# A nanobody against the helix and strand face of a bacterial acylphosphatase

A tryptophan projects from one of the helices of this bacterial acylphosphatase, and it is the landmark of the site. Beside it, a hydrophobic patch stretches from the helix to the neighboring strands, bordered by glutamates. The binder is a nanobody of 125 residues, numbered sequentially along its chain and not by an antibody scheme. Both the structures and the binding outcomes are computational estimates, and none has been measured.

Target sequence: MKAYHLLIKGHVQGVGYRNAMEWTAHRLGVKGWVRNRKEGTVEAVVEGNDASVARLLKWCWQGPPNAYVTAIEETEQAPEGLQGFVRKPTV

Starting nanobody: QVQLVESGGGLVQAGGSLRLSCAASGRTSSVWTYGWFRQAPGKEREFVAAINTITDTTYYADSVKGRFTISRDNAKNTVYLQMNSLKPEDTAVYYCAASRTMTREPDDPSVYSYWGQGTQVTVSS

Predicted structure:
């Protein structure tokens, strides 16, 4: 079981990133949440088994077709025990 | 809280090969980029190679492409730099570095939060 807080940088807002991430997380069985931040980044928490989280991270680096990810910063954290993968309000 | 220890440096004739190792310990699951840098006397530290631990994508400086290979052994938490066809201009102290960031600019040393103490490579003619 692994959990990461992510800050995803680049051209990542207004390109369907959160919707695509939510769909991909559901498909992979990864729990957590995703939101936009006002400074233009996408913030997420992802948690699940090691293989599923790794697959989601590979997707996050690629993003949806119109996105351009320049960096993803991580902080490892304790799992929150989330039951699904949800969008949270912009902050 | 990541510690890096380089090994495998030494003296080698031009045209020879060396394999550097970088043993990582501590919170290694938080490392998403490993890099190798080098610094010759009187010169600025320069980028050599990097590897993304999530995608296994590799990056190389133009001066070493085709001669050097970066790789990793996930089970041992070790990153390698295989250096072939060595030249006297490869003489330098080689540093291993680590970052908690995936980046498209792994040649920027400011991306890396953890650095080893370095290992000397000397290539004689």
């Amino acid at each position: 079981m692994k959990a990461y807080h992510l800050l995803i940088k680049g051209h990542v807002q207004g390109v369907g990133y959160r919707n695509a991430m939510e769909w991909t997380a559901h498909r992979l069985g990864v729990k957590g949440w995703v939101r936009n931040r006002k400074e233009g980044t996408v913030e997420a928490v992802v948690e699940g088994n090691d293989a599923s989280v790794a697959r989601l991270l590979k997707w996050c680096w690629q993003g949806p077709p119109n996105a351009y990810v320049t960096a993803i910063e991580e902080t490892e954290q304790a799992p929150e025990g989330l039951q699904g993968f949800v969008r949270k309000p912009t902050v | 809280q990541v510690q890096l220890v380089e090994s495998g440096g030494g003296l080698v004739q031009a045209g020879g090969s060396l394999r550097l190792s970088c043993a990582a310990s501590g919170r290694t699951s938080s490392v998403w980029t490993y890099g190798w840098f080098r610094q010759a006397p009187g010169k600025e530290r320069e980028f050599v190679a990097a590897i993304n631990t999530i995608t296994d994508t590799t990056y190389y400086a133009d001066s070493v492409k085709g001669r050097f290979t970066i790789s990793r052994d996930n089970a041992k938490n070790t990153v390698y730099l295989q250096m072939n066809s060595l030249k006297p201009e490869d003489t330098a102290v080689y540093y291993c570095a680590a970052s908690r960031t995936m980046t498209r600019e792994p040649d920027d040393p400011s991306v890396y939060s953890y650095w080893g103490q370095g290992t000397q490579v000397t290539v004689s003619s």

On the target, the tryptophan is W61, which shares its helix with L57 and K58. Y4 and L6 lie on one strand, and T70 through T75 form another, flanked by loop residues Y68, V69 and E76.

The nanobody's CDR3 runs along that second strand, where R100, M102 and R104 make backbone hydrogen bonds with target E74, I72 and T70, respectively. CDR1 places W32 on the hydrophobic patch and S29 near Y4 and E76, while CDR2 rests I54 against L57 and K58. Each step mutates the working design, meaning the best so far, and is compared with it. Mutated positions always belong to the nanobody.

## The hydrophobic patch and the CDR3 strand

Step 1 combines W to F at position 32, T to I at position 101 and V to E at position 111, and comes out far behind in the prediction. In the working design, W32 covers target Y4, L6, L57, I72 and E74, T101 leans on E73, and V111 has no consistent contact. The variant cannot be placed on the target with confidence, so there are no new contacts to read and no way to single out one mutation.

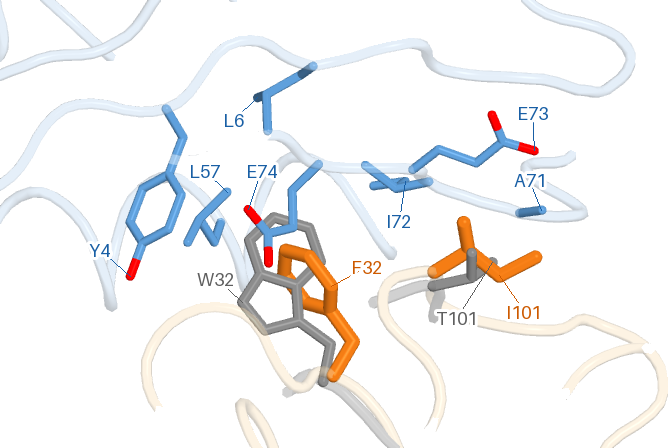
W to F at 32 and T to I at 101, overlaid on the earlier pose near target Y4, L57 and E73, with old side chains gray, new ones orange and target residues blue. Each close-up shows one of several predicted models, with close polar atoms joined by dashes; the discussion ignores those that don't recur across predictions.

Step 2, M to Y at position 102, is predicted to diminish binding sharply. M102 lies against target W61 and I72 while its backbone pairs with I72, and with tyrosine no reliable binding mode remains. Methionine is slender and flexible, so it may fit between helix and strand in a way that a rigid ring cannot.

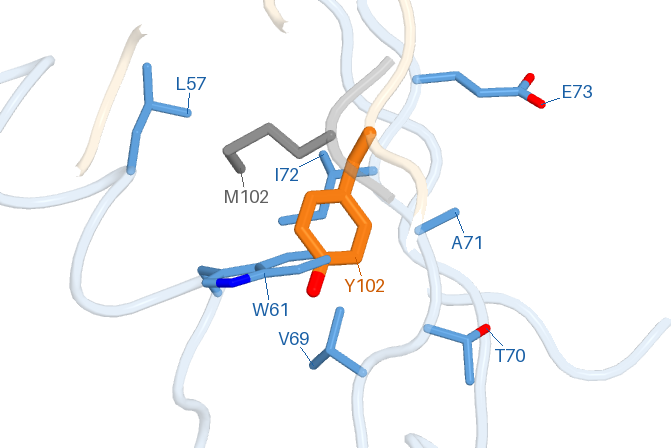
M to Y at 102, overlaid on the earlier pose beside target W61 and I72.

Step 3 makes V to H at position 31, W to E at position 32 and R to W at position 104. The predicted effect is strongly negative. V31 only grazes target E74, but W32 covers the hydrophobic patch, and R104 lies against W61, Y68 and T70 while hydrogen bonding to the backbones of V69 and T70. The variant has no dependable placement. A carboxylate among leucines and next to E74 is a plausible liability, as is losing the arginine, though the two are not separated here.

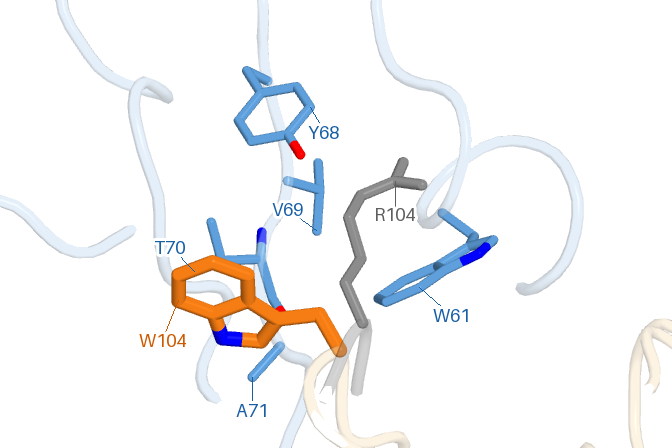
R to W at 104, overlaid on the earlier pose near target W61, Y68 and V69.

In step 4, T to H at position 101, M to L at position 102 and R to I at position 104 are computed to be highly unfavorable. These residues ordinarily contact the target strand from E73 back to T70, along with W61, and the new complex is too uncertain to interpret. Backbone pairing is in principle open to all three replacements, which suggests that it needs suitable side chains to hold it in place.

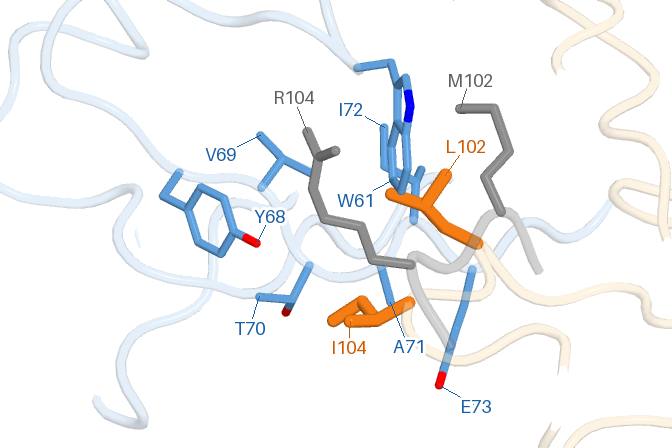
M to L at 102 and R to I at 104, overlaid on the earlier pose by target W61, T70 and I72.

Step 5 is T to W at position 101 alone, and it is predicted to be very damaging. The threonine's contact with target E73 looks modest, yet the variant loses any well-defined docking. Threonine is compact and favors strand conformations, and a bulky indole may disturb this part of CDR3. The starting nanobody remains the working design.

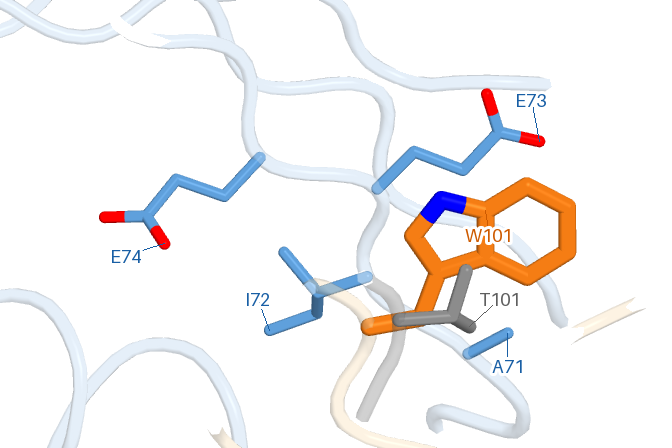
T to W at 101, next to target A71, I72 and E73.

## The strand near E74

Step 6, R to S at position 100, is predicted to boost binding. Arginine makes a backbone-to-backbone hydrogen bond with target E74, rests against that residue, and adds hydrogen bonds to the E74 backbone and to T75. Serine keeps the backbone pairing and the close contact but gives up the additional bonds. The contacts do not explain the gain, although they suggest that the main chain does the essential work here. The S100 variant becomes the working design.

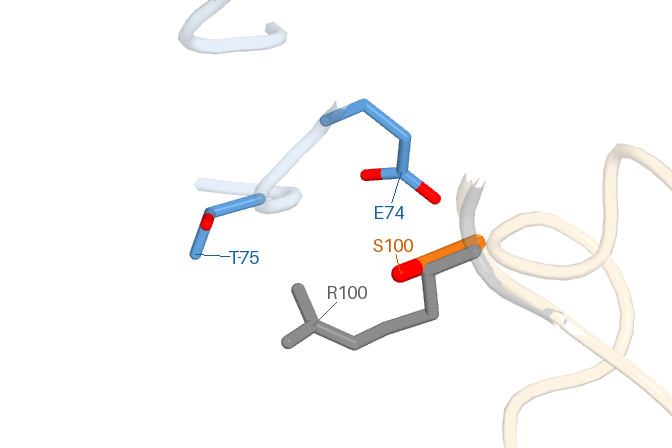
R to S at 100, beside target E74 and T75.

## The helix face and the CDR1 rim

With W to Y at position 32, I to T at position 54 and M to F at position 102, step 7 falls far behind in the prediction. The original residues contact the hydrophobic patch, target L57 and K58, and target W61 and I72, respectively. No trustworthy arrangement is found for the variant. Two of the mutations bring hydroxyls to largely nonpolar surfaces, and the third again puts a ring at 102, so any of them could contribute.

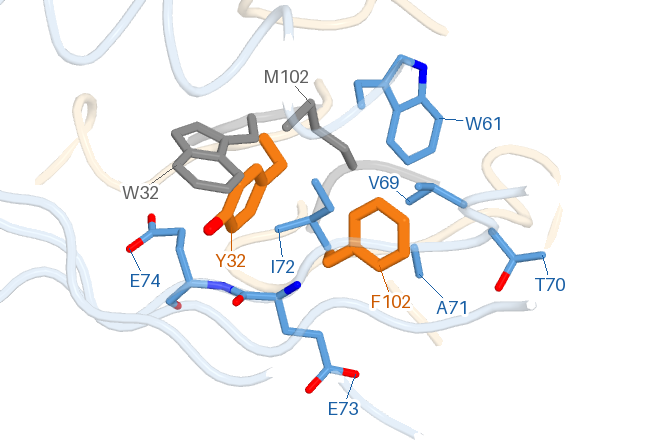
W to Y at 32 and M to F at 102, overlaid on the earlier pose near target W61, I72 and E74.

Step 8 brings S to L at position 30, M to L at position 102 and R to F at position 104, with a large negative predicted effect. S30 hydrogen bonds to target E76 in the working design, while M102 and R104 both contact W61. The variant's position is left unresolved. Neither leucine at 30 nor phenylalanine at 104 can offer side-chain hydrogen bonds, so this may be a poor exchange of polar contacts for hydrophobic bulk.

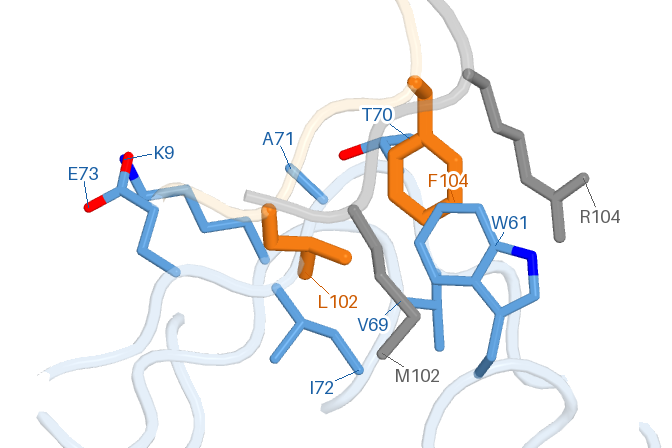
M to L at 102 and R to F at 104, overlaid on the earlier pose around target W61, V69 and I72.

Step 9 consists of S to N at position 29, S to Y at position 30 and T to A at position 55, and is computed to be strongly unfavorable. Here the new contacts can be read. S29 hydrogen bonds to target K2 and E76 and has a backbone hydrogen bond with Y4, whereas N29 only brushes K2 and Y4. Y30 keeps the hydrogen bond to E76 and adds packing against it, but A55 retains little of the threonine's contact with W61. The extra packing apparently cannot offset the loosening at 29 and 55.

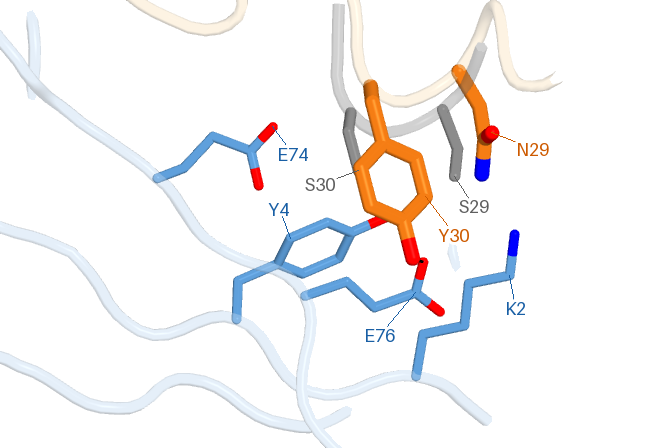
S to N at 29 and S to Y at 30, near target K2, Y4 and E76.

For step 10, S to Q at position 30, S to L at position 100 and M to V at position 102 are predicted to diminish binding greatly. The old residues engage target E76, E74, and W61 with I72, respectively, and the new ones yield no credible complex. Valine is short and branched and may not reach W61, though its effect is not isolated. The working design still differs from the start only by S100.

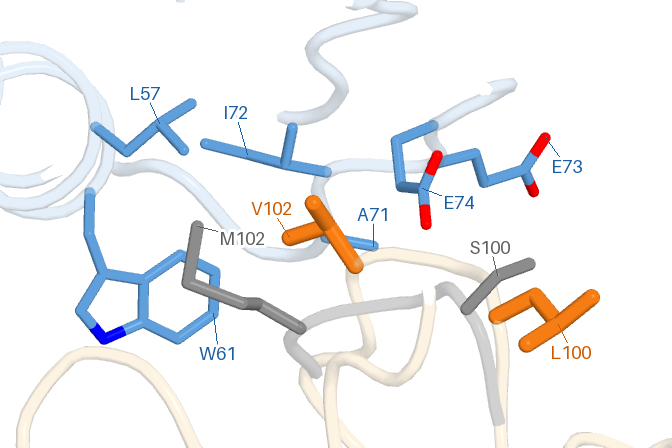
S to L at 100 and M to V at 102, overlaid on the earlier pose by target W61, I72 and E74.

## Around Y4, L57 and W61

Step 11 makes W to F at position 32, S to R at position 100 and S to D at position 113, and comes out ahead in the prediction. F32 keeps target Y4, L57 and E74 but lets go of L6 and I72. The restored R100 retains the backbone pairing and regains its additional bond to the E74 backbone. Position 113 has no consistent contact before or after.

The contacts offer no clear source for the gain. Still, phenylalanine is evidently compatible with the patch, which points toward the other mutations, or the combination, as the trouble in step 1. All three mutations are carried forward.

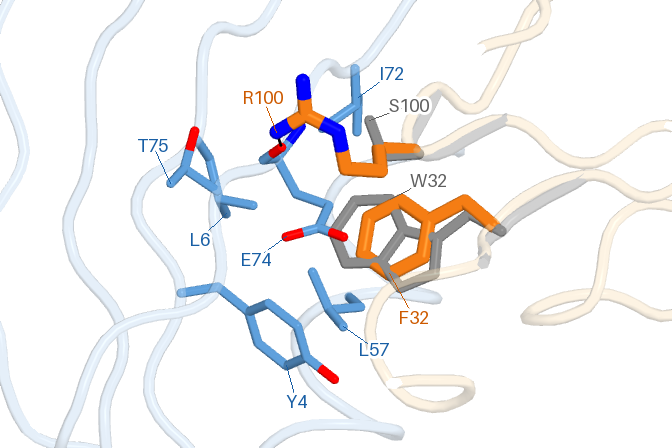
W to F at 32 and S to R at 100, among target Y4, L57 and E74.

Step 12, T to I at position 57 with E to A at position 105, is predicted to be advantageous. Nanobody T57 has no regular contact, while I57 just reaches target W61. Position 105 makes no steady contact in either form. Elsewhere, F32 picks up L6, and S29 loses its hydrogen bonds to K2 and E76, which therefore seem dispensable. More nonpolar surface near W61 may help, as may removing a negative charge from a loop that lies along an acidic strand. Both mutations join the working design.

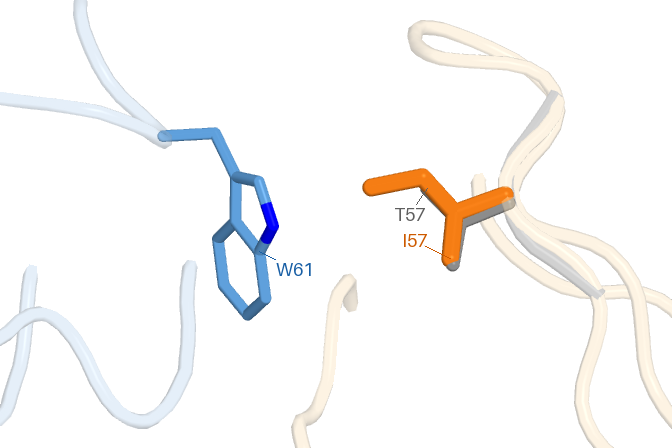
T to I at 57, near target W61.

In step 13, R to T at position 27 and S to I at position 30 are computed to be unfavorable. R27 rests against target E76, and T27 hydrogen bonds to it instead. S30 only skims E74, whereas I30 presses against both Y4 and E74. Meanwhile S29 loses its backbone hydrogen bond with Y4, and F32 loses its contact with that ring. The new contacts seem to come at the expense of better ones, and a positive charge near E76 is gone as well.

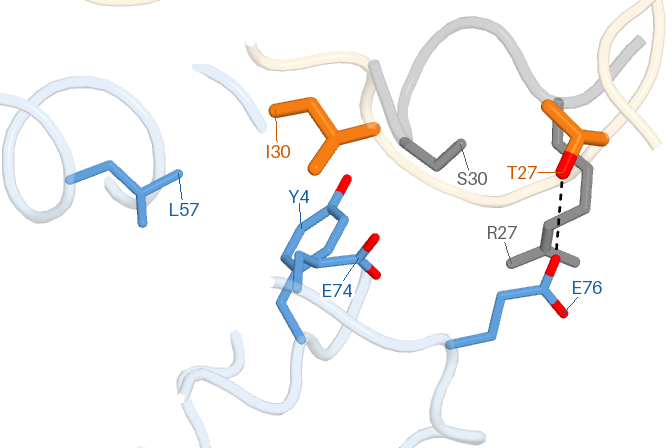
R to T at 27 and S to I at 30, near target Y4, E74 and E76.

Step 14 is F to Y at position 32, and the predicted effect is large and negative. Tyrosine keeps target L57 and E74 and gains a hydrogen bond to E74, but leaves Y4 and L6. The S29 backbone bond with Y4 also disappears, as does the contact of I54 with L57. Satisfying the hydroxyl probably shifts the ring away from the patch that both phenylalanine and tryptophan can cover, unsettling its neighbors.

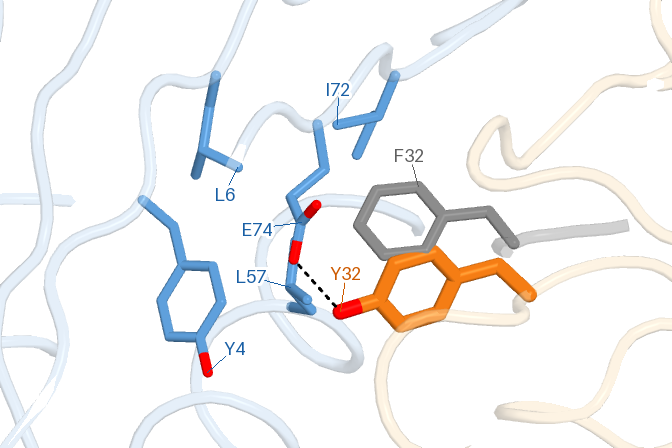
F to Y at 32, among target Y4, L6, L57 and E74.

## CDR2 and CDR3 between helix and strand

Step 15, R to G at position 104, is predicted to be severely damaging. Arginine spans target W61, Y68 and T70 and bonds to the V69 and T70 backbones, and with glycine the nanobody has no convincing placement. Arginine's long side chain can lie along aromatic rings while its tip donates hydrogen bonds. Glycine supplies neither feature and makes the loop more flexible. The tryptophan, isoleucine and phenylalanine tried earlier also lack that guanidinium tip.

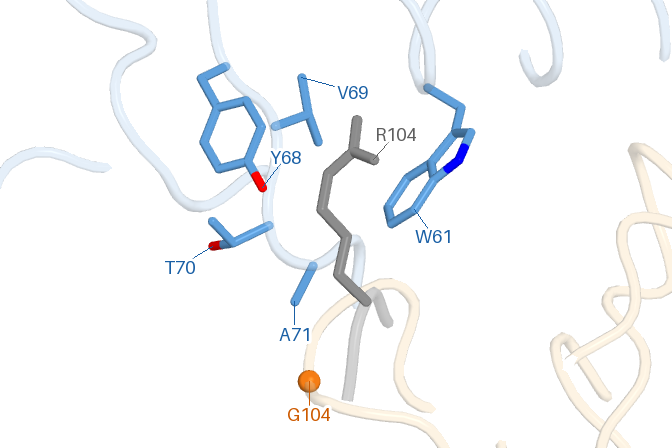
R to G at 104, overlaid on the earlier pose beside target W61, Y68, V69 and T70.

Step 16 pairs I to K at position 54 with R to Y at position 100 and comes out far behind in the prediction. I54 sits against target L57 and K58, and R100 now contributes just its backbone pairing with E74. The variant does not settle into a reliable position. Lysine would put a positive charge beside K58 and weaken a hydrophobic contact, a reasonable suspect, although the tyrosine cannot be excluded.

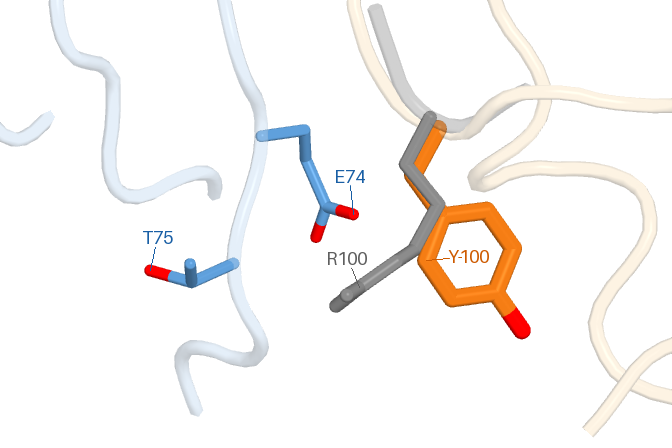
R to Y at 100, overlaid on the earlier pose by target E74 and T75.

In step 17, M to I at position 102 and T to V at position 103 are computed to be very unfavorable. M102 contacts target W61 and I72, while T103 has only glancing contact with W61, T70 and A71. The resulting complex is again too uncertain to read. Valine nearly matches threonine in shape, so suspicion falls more on the branched isoleucine, without proof.

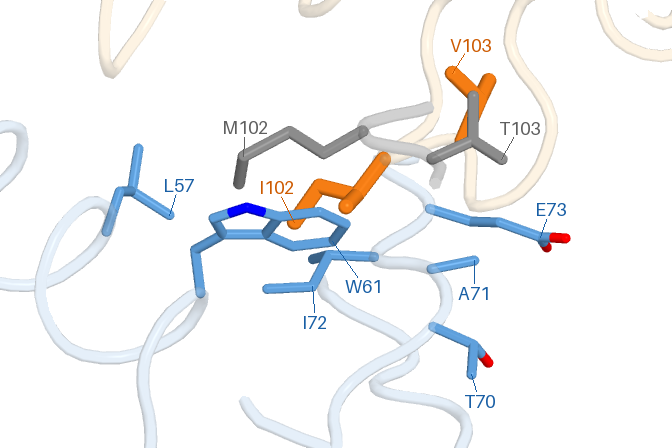
M to I at 102 and T to V at 103, overlaid on the earlier pose near target W61, A71 and I72.

## The resulting complex

The best design is the one from step 12, which comes out far ahead of the start in the prediction and has a confidently modelled interface. It carries F32, I57, A105 and D113, with position 100 back at its original arginine.

Final nanobody: QVQLVESGGGLVQAGGSLRLSCAASGRTSSVFTYGWFRQAPGKEREFVAAINTITDITYYADSVKGRFTISRDNAKNTVYLQMNSLKPEDTAVYYCAASRTMTRAPDDPSVYDYWGQGTQVTVSS

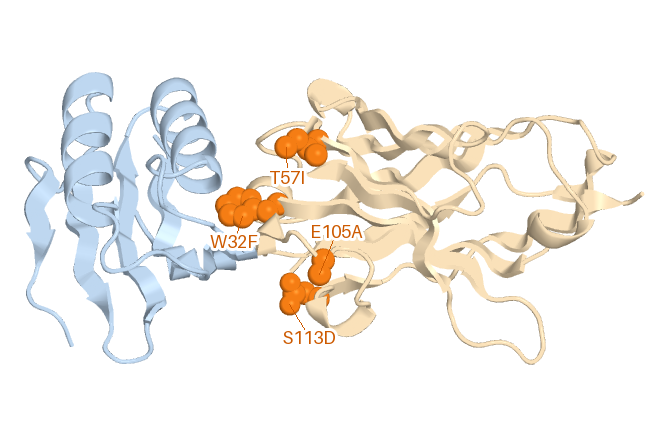
The whole final complex, with the target pale blue, the nanobody pale orange and the side chains that differ from the start as orange spheres.

## What this target wants from a binder

The predictions favor a CDR3 whose backbone pairs with target T70, I72 and E74. Along it, they favor a compact threonine at 101, a flexible methionine at 102 against W61 and I72, and an arginine at 104 that reaches W61, Y68 and the V69 backbone. Every variant altering one of these three does much worse in the prediction, though only W101, Y102 and G104 are tested alone. Position 100 accepts serine or arginine.

On the patch formed by target Y4, L6 and L57, the predictions favor an aromatic ring without a hydroxyl at nanobody position 32. They also favor keeping I54 against L57 and K58, and T55 against W61. In CDR1, small residues at 29 and 30 appear preferable, and the S29 backbone bond with Y4 is lost in every unfavorable variant whose contacts can be read.

The changes to avoid, by these predictions, are rings or branched side chains at 102, bulk at 101, loss of the arginine at 104, and new hydrogen bonds to the bordering glutamates that come at the cost of packing on the hydrophobic patch.